Target, an archaeal TATA-box-binding protein: MVEVEVENIVVSFSVSSCLDLPILAKILPDAHYNPDEVPVIILQFPHPRSMATLSSTGQVTVTGPRSMEEVDDVIRMVFDRLNVAGVEVNETPEVTIQNVTTSTDLHQKIKLRHIARSLQIEGYSPRIFPGLIYNRDDPNTVILLFDSGKIVCNGLRLEDVTVALEKMLEKLLSFGMKMEEDVCQK

Starting design, a 68-residue minibinder: RILLRLLRKFLREADDPEEQAIIAFSFFQEYAQIIKENSSSSSQETRKEAQQEALEALAEFFEELREQ

The predicted pose of the binder on its target:
């Protein structure tokens, strides 16, 4: 019943047993490398809009893709950049999904203060952050609720996100008689 | 600092505060993952601590954004 849209997929994989980041940073165009702040090379891609981090251990982390097709595209772009730089890489790595961010829309406004009170959440401060953050049911998931009815969930795996969303929807349904409803606006 | 600069670049292309919050939320969860990998442990407590740090960084980022 709930339509879920994938907003971001973070994956990691290994291209080598080690990378010489200072040398690579000099060769790779558009690479950001400031090891005093973060000990990785950062590559940014516009299409799909994404970011890759390369560590000295040969580990690569990619964020930004919204589908596994986009993940594959970004991985290919990373391999192309390393190949141009003369780095021998493992072009058939095992790709691990590190986390997934999804969203769904209830298509009705919800009262975040009422929900926060019902869930006994402390620290809801809409003046600081526009959403309600909930992370108490599952240590691997974080849920973000907006008064527009948009719900965002981040977890380690899609299964974790699905369970967390279903549990939250059950809670919201139990509160449904107390929330404002604009669904009959036509 | 570099991650925040890249995040600001990503966010400039979003008009909607909810979209900006979603993008920032995802970005800070990825940052927490990088911290976890550098701390060598993948225990349940380490993941929860990284999540909390990411949530705090997200709140600080939106506080800064609102004051601009």
């Amino acid at each position: 019943m709930v339509e879920v849209e994938v907003e971001n997929i973070v994956v990691s994989f290994s291209v080598s047993s080690c990378l010489d980041l200072p040398i690579l940073a000099k060769i790779l165009p558009d690479a950001h490398y400031n090891p005093d702040e973060v000990p990785v090379i950062i590559l940014q891609f516009p299409h799909p809009r994404s970011m890759a981090t390369l560590s000295s251990t040969g580990q690569v982390t990619v964020t930004g893709p919204r589908s596994m097709e986009e993940v594959d595209d970004v991985i290919r772009m990373v391999f192309d950049r390393l190949n141009v730089a003369g780095v021998e890489v493992n072009e058939t790595p095992e790709v691990t999904i590190q986390n997934v961010t999804t969203s769904t829309d209830l298509h009705q406004k919800i009262k975040l203060r009422h929900i926060a009170r019902s869930l006994q959440i402390e620290g809801y401060s809409p003046r600081i952050f526009p959403g309600l953050i909930y992370n108490r049911d599952d240590p691997n998931t974080v849920i973000l609720l907006f008064d527009s009815g948009k719900i965002v969930c981040n977890g380690l795996r899609l299964e974790d996100v699905t369970v967390a969303l279903e549990k939250m929807l059950e809670k919201l349904l139990s509160f449904g008689m107390k929330m404002e409803e604009d669904v009959c606006q036509k | 600092r570099i991650l925040l600069r890249l995040l600001r670049k990503f966010l400039r292309e979003a008009d909607d505060p909810e979209e900006q919050a979603i993008i920032a939320f995802s970005f800070f969860q990825e940052y927490a993952q990088i911290i976890k990998e550098n701390s060598s442990s993948s225990s349940q407590e380490t993941r929860k601590e990284a999540q909390q740090e990411a949530l705090e960084a997200l709140a600080e980022f939106f506080e800064e954004l609102r004051e601009q």

The site lay across the target's β-strands and adjoining loops. The binder's first helix ran past target Glu37, Ile42 and Arg49. Its second helix crossed the strands, meeting hydrophobic residues such as Met51, Phe146 and Val152 and polar ones such as Asn154. Its third helix reached from the target's loop at Asn140 to the one bearing Phe129 and Pro130. All structures and effects on binding described here were computed, and none was measured.

The first mutant changed binder Ile2 to Leu and Arg47 to Ser, and predicted binding was essentially unchanged. Leu2, in the first helix, kept the backbone hydrogen bond to target Glu37 and added a contact with His32. Ser47, in the third, still hydrogen-bonded to target Asn140 but no longer reached Leu156, while binder Gln51 gained a hydrogen bond to target Asn135. Gains and losses may have cancelled, and the starting design remained the running best.

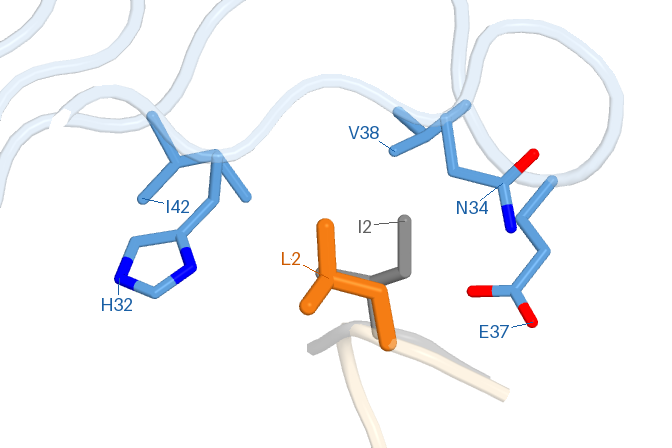
Ile2 to Leu near target His32, Glu37 and Ile42, with the old side chain gray, the new one orange and target residues blue. Here and below, any dashes link polar atoms that lie close in one sampled model; only those that persist from model to model count as bonds in the text.

Changing Phe62 to Trp in the binder's third helix left predicted affinity about level. The larger ring lay against target Phe129 and Pro130, just as the original had. Elsewhere, binder Gln33 and Gln51 lost their packing against target Gln98 and Val142, respectively. The substitution was not kept.

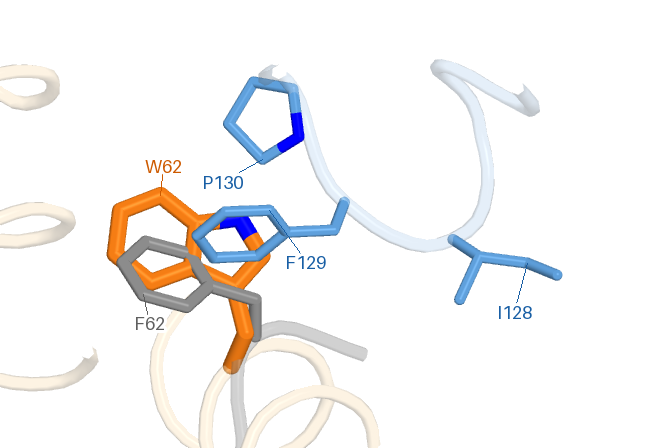
Phe62 to Trp beside target Ile128, Phe129 and Pro130.

At the same position, Phe62 to Ser lowered predicted affinity. The mutant could not be placed reliably on the target, so its contacts were unknown. Since Phe and Trp were both accommodated, a reasonable inference was that target Phe129 and Pro130 needed a broad nonpolar partner, which a small hydroxyl side chain could not supply.

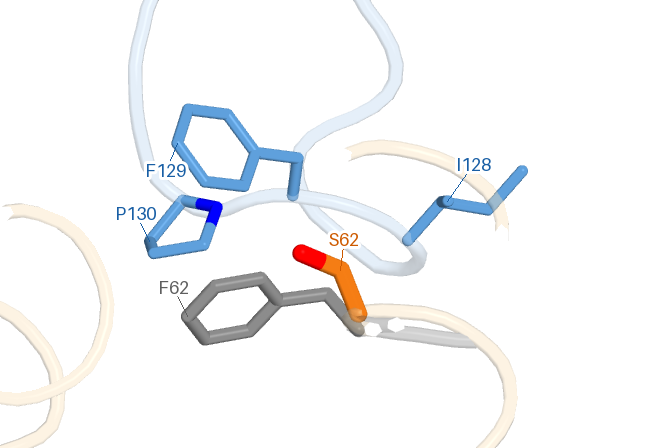
Phe62 to Ser with target Ile128, Phe129 and Pro130.

Gln33 to Leu, in the binder's second helix, was neither favored nor disfavored by the calculation. Glutamine had both touched target Gln98 and hydrogen-bonded to it, whereas leucine kept only the nonpolar contact. That hydrogen bond seemed to contribute little, as is common when water can satisfy the same groups.

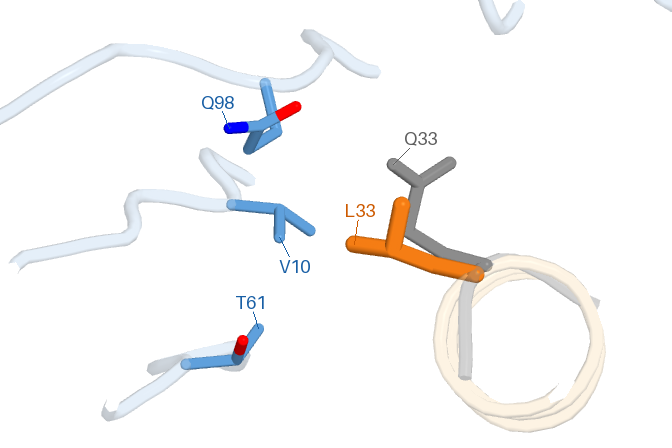
Gln33 to Leu near target Val10, Thr61 and Gln98.

The next mutant paired Phe25 to Ile with Gln33 to His, both in the binder's second helix, and predicted binding stayed about the same. Phe25 had covered target Val142, Leu144, Val152 and Asn154, and Gln33 had met Gln98. The modelled arrangement of the mutant was too uncertain to show what replaced these contacts, making this weak evidence that the ring was dispensable. The pair was set aside.

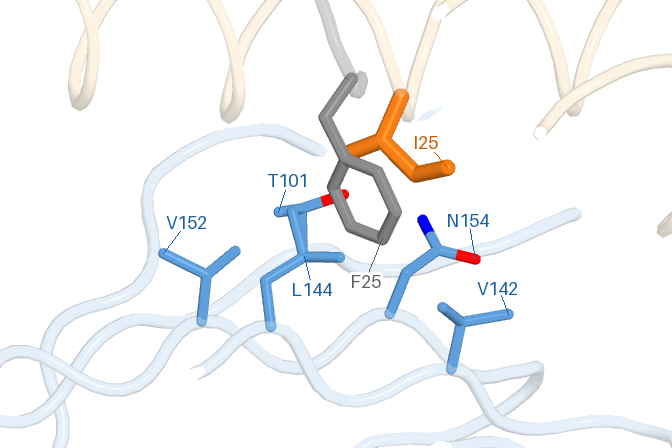
Phe25 to Ile among target Val142, Leu144, Val152 and Asn154.

With binder Ser39 to Lys, predicted affinity hardly moved. Neither side chain at this second-helix position made a lasting contact with the target, so the added charge had no evident partner. The salt bridge from binder Glu13 to target Arg49 disappeared without apparent cost.

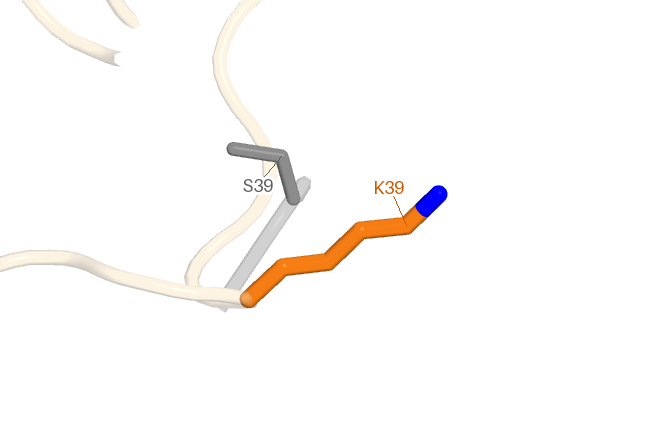
Ser39 to Lys, with the old binder overlaid on the new pose and no target residue near enough to draw.

Ser26 to Tyr, also in the binder's second helix, made no appreciable difference to predicted binding. Serine had only grazed target Asn8 and Thr101, while the tyrosine rested against Asn8. Binder Arg47 gained hydrogen bonds to target Asn154 and the Asn140 backbone, but binder Arg66 came close to target Arg127. Repulsion between these like charges may have offset the gains.

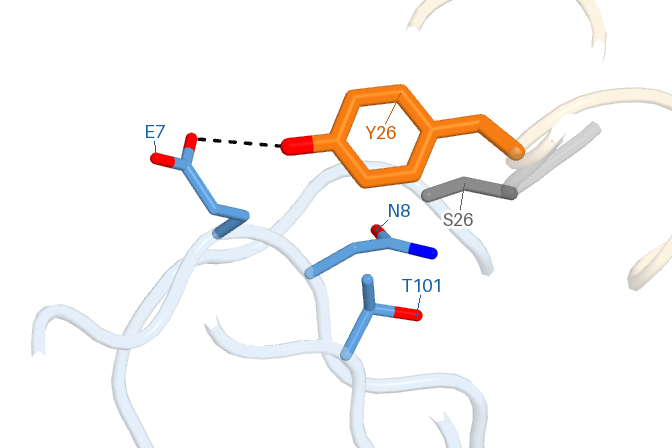
Ser26 to Tyr beside target Glu7, Asn8 and Thr101.

Predicted binding was likewise unchanged by Arg5 to Gln in the binder's first helix. Arginine had just brushed target His32, and glutamine found no consistent partner, suggesting a peripheral position. The starting design was still the running best.

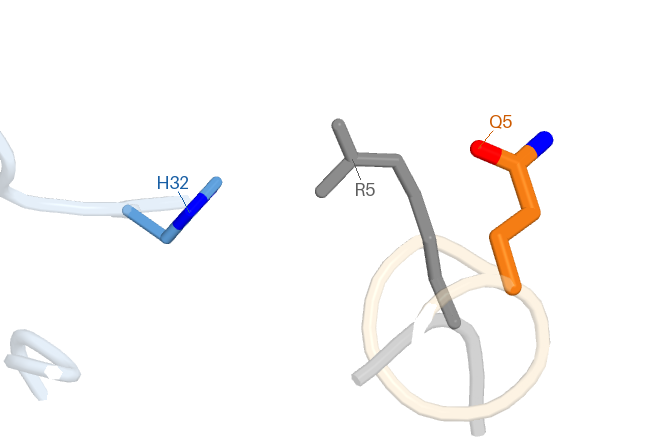
Arg5 to Gln near target His32.

Binder Gln33 to Ile gave about the same predicted affinity. The β-branched side chain gave up both the hydrogen bond and the packing with target Gln98 and made only glancing contact with Asn99, while neighboring binder Ile34 settled against target Thr61. Taken with the leucine result, this suggested that the interface depended little on position 33.

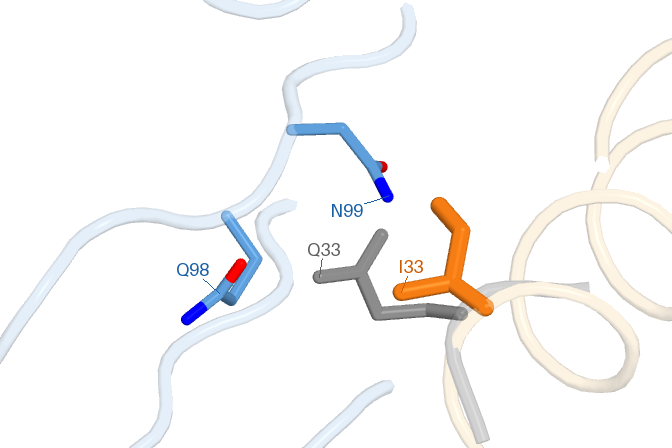
Gln33 to Ile near target Gln98 and Asn99.

A mutant combining binder Ile2 to Met with Arg47 to Phe greatly improved predicted binding. Met2 kept the backbone hydrogen bond to target Glu37 and extended along His32, Tyr33 and Asn34. Phe47 gave up arginine's hydrogen bond to target Asn140 and lay against Asn99, Asn140, Gly155 and Leu156. Binder Leu3 also gained packing and a backbone hydrogen bond with target Glu37, and binder Phe10 reached target Met51, although Gln33 lost its packing on the target.

A flexible methionine can follow an uneven loop, and a flat ring can cover amide groups and the backbone exposed at a glycine. The earlier Leu and Ser pair had covered less of these surfaces, which might explain the difference, but neither substitution was tested alone. Both entered the new running best.

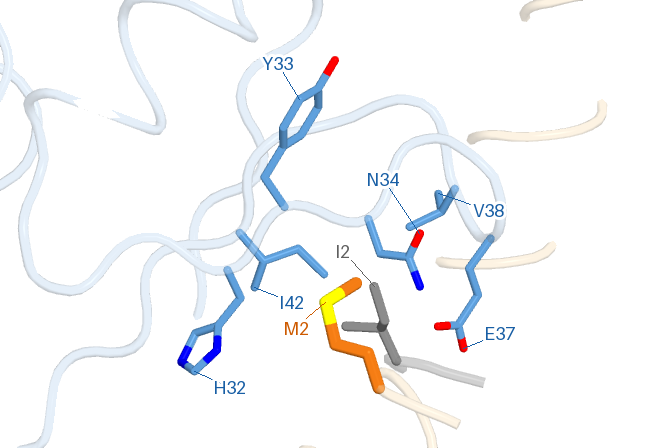
Ile2 to Met along target His32, Tyr33, Asn34 and Glu37.

On that background, Arg1 to Ser at the binder's N-terminus raised predicted affinity. Arginine had hydrogen-bonded to target Glu37 through backbone atoms, without forming a salt bridge despite their opposite charges. Serine also hydrogen-bonded to Glu37. A short hydroxyl side chain suits a nearby carboxylate and has little flexibility to lose, which may have been its advantage. Ser1 was carried forward.

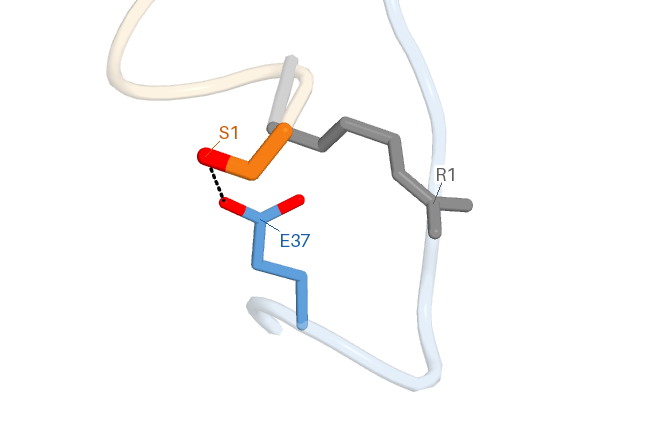
Arg1 to Ser beside target Glu37.

Ile22 to Leu together with Glu30 to Met, both in the binder's second helix, was disfavored by the calculation. Leu22 kept isoleucine's contacts with target Glu7 and Val152. Met30 still touched target Met51 but exchanged Thr61 for Thr53 and Thr63. Binder Phe25 gained packing on target Val142 and Leu144, yet hydrogen bonds were lost from binder Ser26 to target Asn8 and from binder Gln29 to target Asn154. Those polar losses may have outweighed the new packing, though neither substitution could be blamed individually. The running best stood.

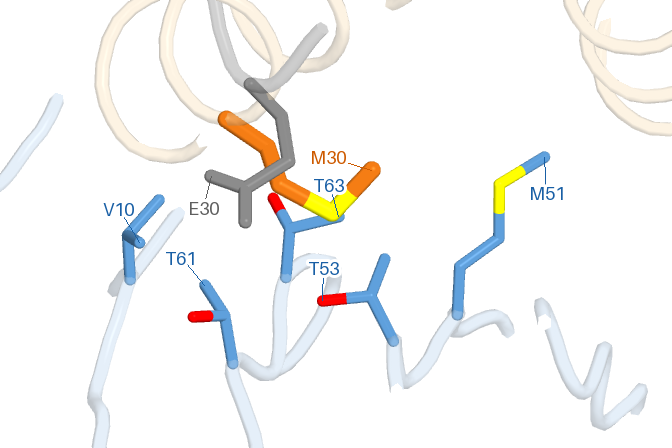
Glu30 to Met over target Met51, Thr53, Thr61 and Thr63.

Binder Phe62 to Trp was then tried in the design carrying Ser1, Met2 and Phe47, and here predicted binding was improved. The ring again met target Phe129 and Pro130. Farther away, binder Ile34 gained contact with target Pro39, and binder Lys48 lost contact with target Pro139. An indole offers a broad face to aromatic and proline rings, but the contacts did not explain why it helped only on this background. Trp62 joined the running best.

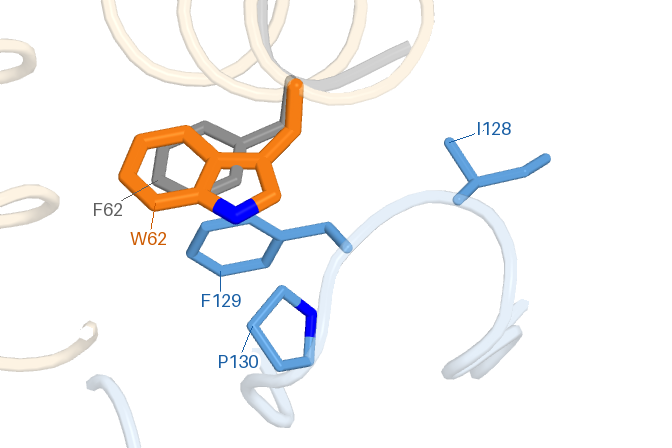
Phe62 to Trp with target Ile128, Phe129 and Pro130.

Predicted affinity was higher after Tyr31 to Met in the binder's second helix. Tyrosine had touched only target Val38, whereas methionine reached Ile42 and Met51 as well. Its flexible chain probably fitted this hydrophobic patch better than a rigid ring did. The substitution was kept, despite the loss of a hydrogen bond from binder Arg66 to the backbone of target Arg127.

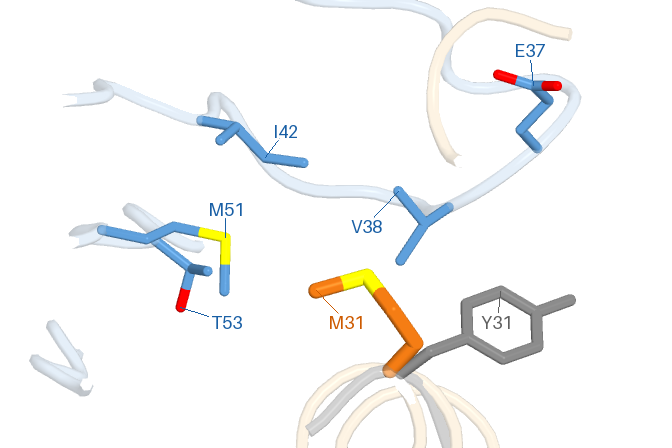
Tyr31 to Met among target Val38, Ile42 and Met51.

Leu6 to Ile, in the binder's first helix, left predicted binding much as it was. Isoleucine preserved the contacts with target His32 and Ile42 and the backbone hydrogen bond to Gln44. It no longer packed against Gln44, but binder Lys9 took up that contact, perhaps compensating. Leu6 was retained.

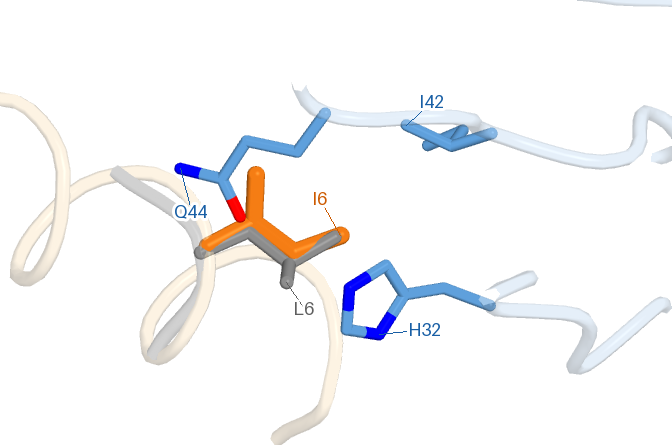
Leu6 to Ile beside target His32, Ile42 and Gln44.

Gln29 to Ile, in the binder's second helix, sharply reduced predicted binding. Glutamine had hydrogen-bonded to target Asn154, while isoleucine, lacking a polar side chain, scarcely reached Asn99 and Asn154. Binder Phe25 gained contact with target Val142, but binder Glu19 lost its salt bridge to target Arg49, and binder Glu30 and Met31 lost packing on target Met51 and Val38, respectively. The amide pairing may therefore have helped seat the whole helix. Gln29 was retained.

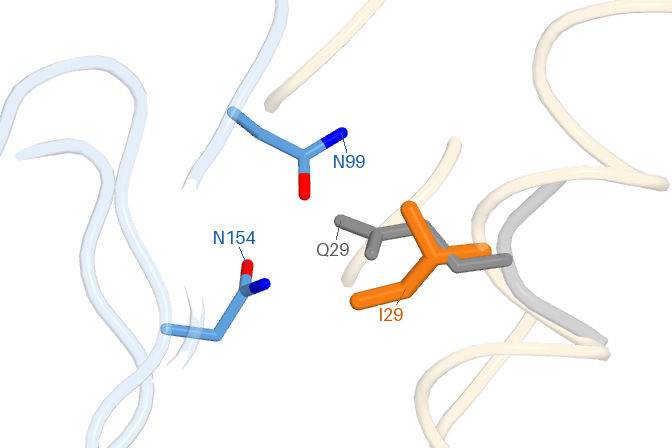
Gln29 to Ile near target Asn99 and Asn154.

The best design overall carried Arg1 to Ser, Ile2 to Met, Tyr31 to Met, Arg47 to Phe and Phe62 to Trp. Its predicted binding was far better than that of the start, and its interface was modelled with confidence.

Final design: SMLLRLLRKFLREADDPEEQAIIAFSFFQEMAQIIKENSSSSSQETFKEAQQEALEALAEFWEELREQ

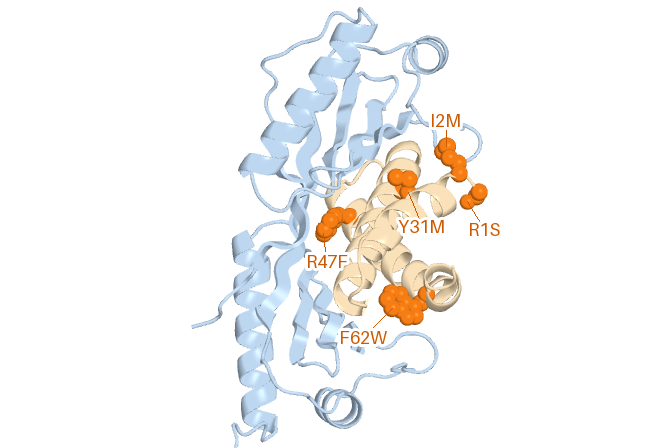
The final complex, with the target pale blue, the binder pale orange and the side chains that differ from the start as orange spheres.

For this target, the predictions favored well-fitted nonpolar side chains around a polar center. Methionine at binder position 31 suited the target's Val38, Ile42 and Met51 patch, and an aromatic ring at 62, preferably tryptophan in the improved design, suited Phe129 and Pro130. Methionine at 2, along the target's His32 loop, and phenylalanine at 47, over Gly155 and Leu156, were favored as a pair. Binder Leu6, Phe10, Ile22, Leu55 and Leu58 supplied further packing.

Among polar residues, the calculation favored glutamine at binder position 29, facing target Asn154, and serine at 1, beside target Glu37. The changes to avoid were isoleucine at 29, serine at 62, and leucine at 22 combined with methionine at 30. The substitutions tried at binder positions 5, 33 and 39 offered no predicted gain.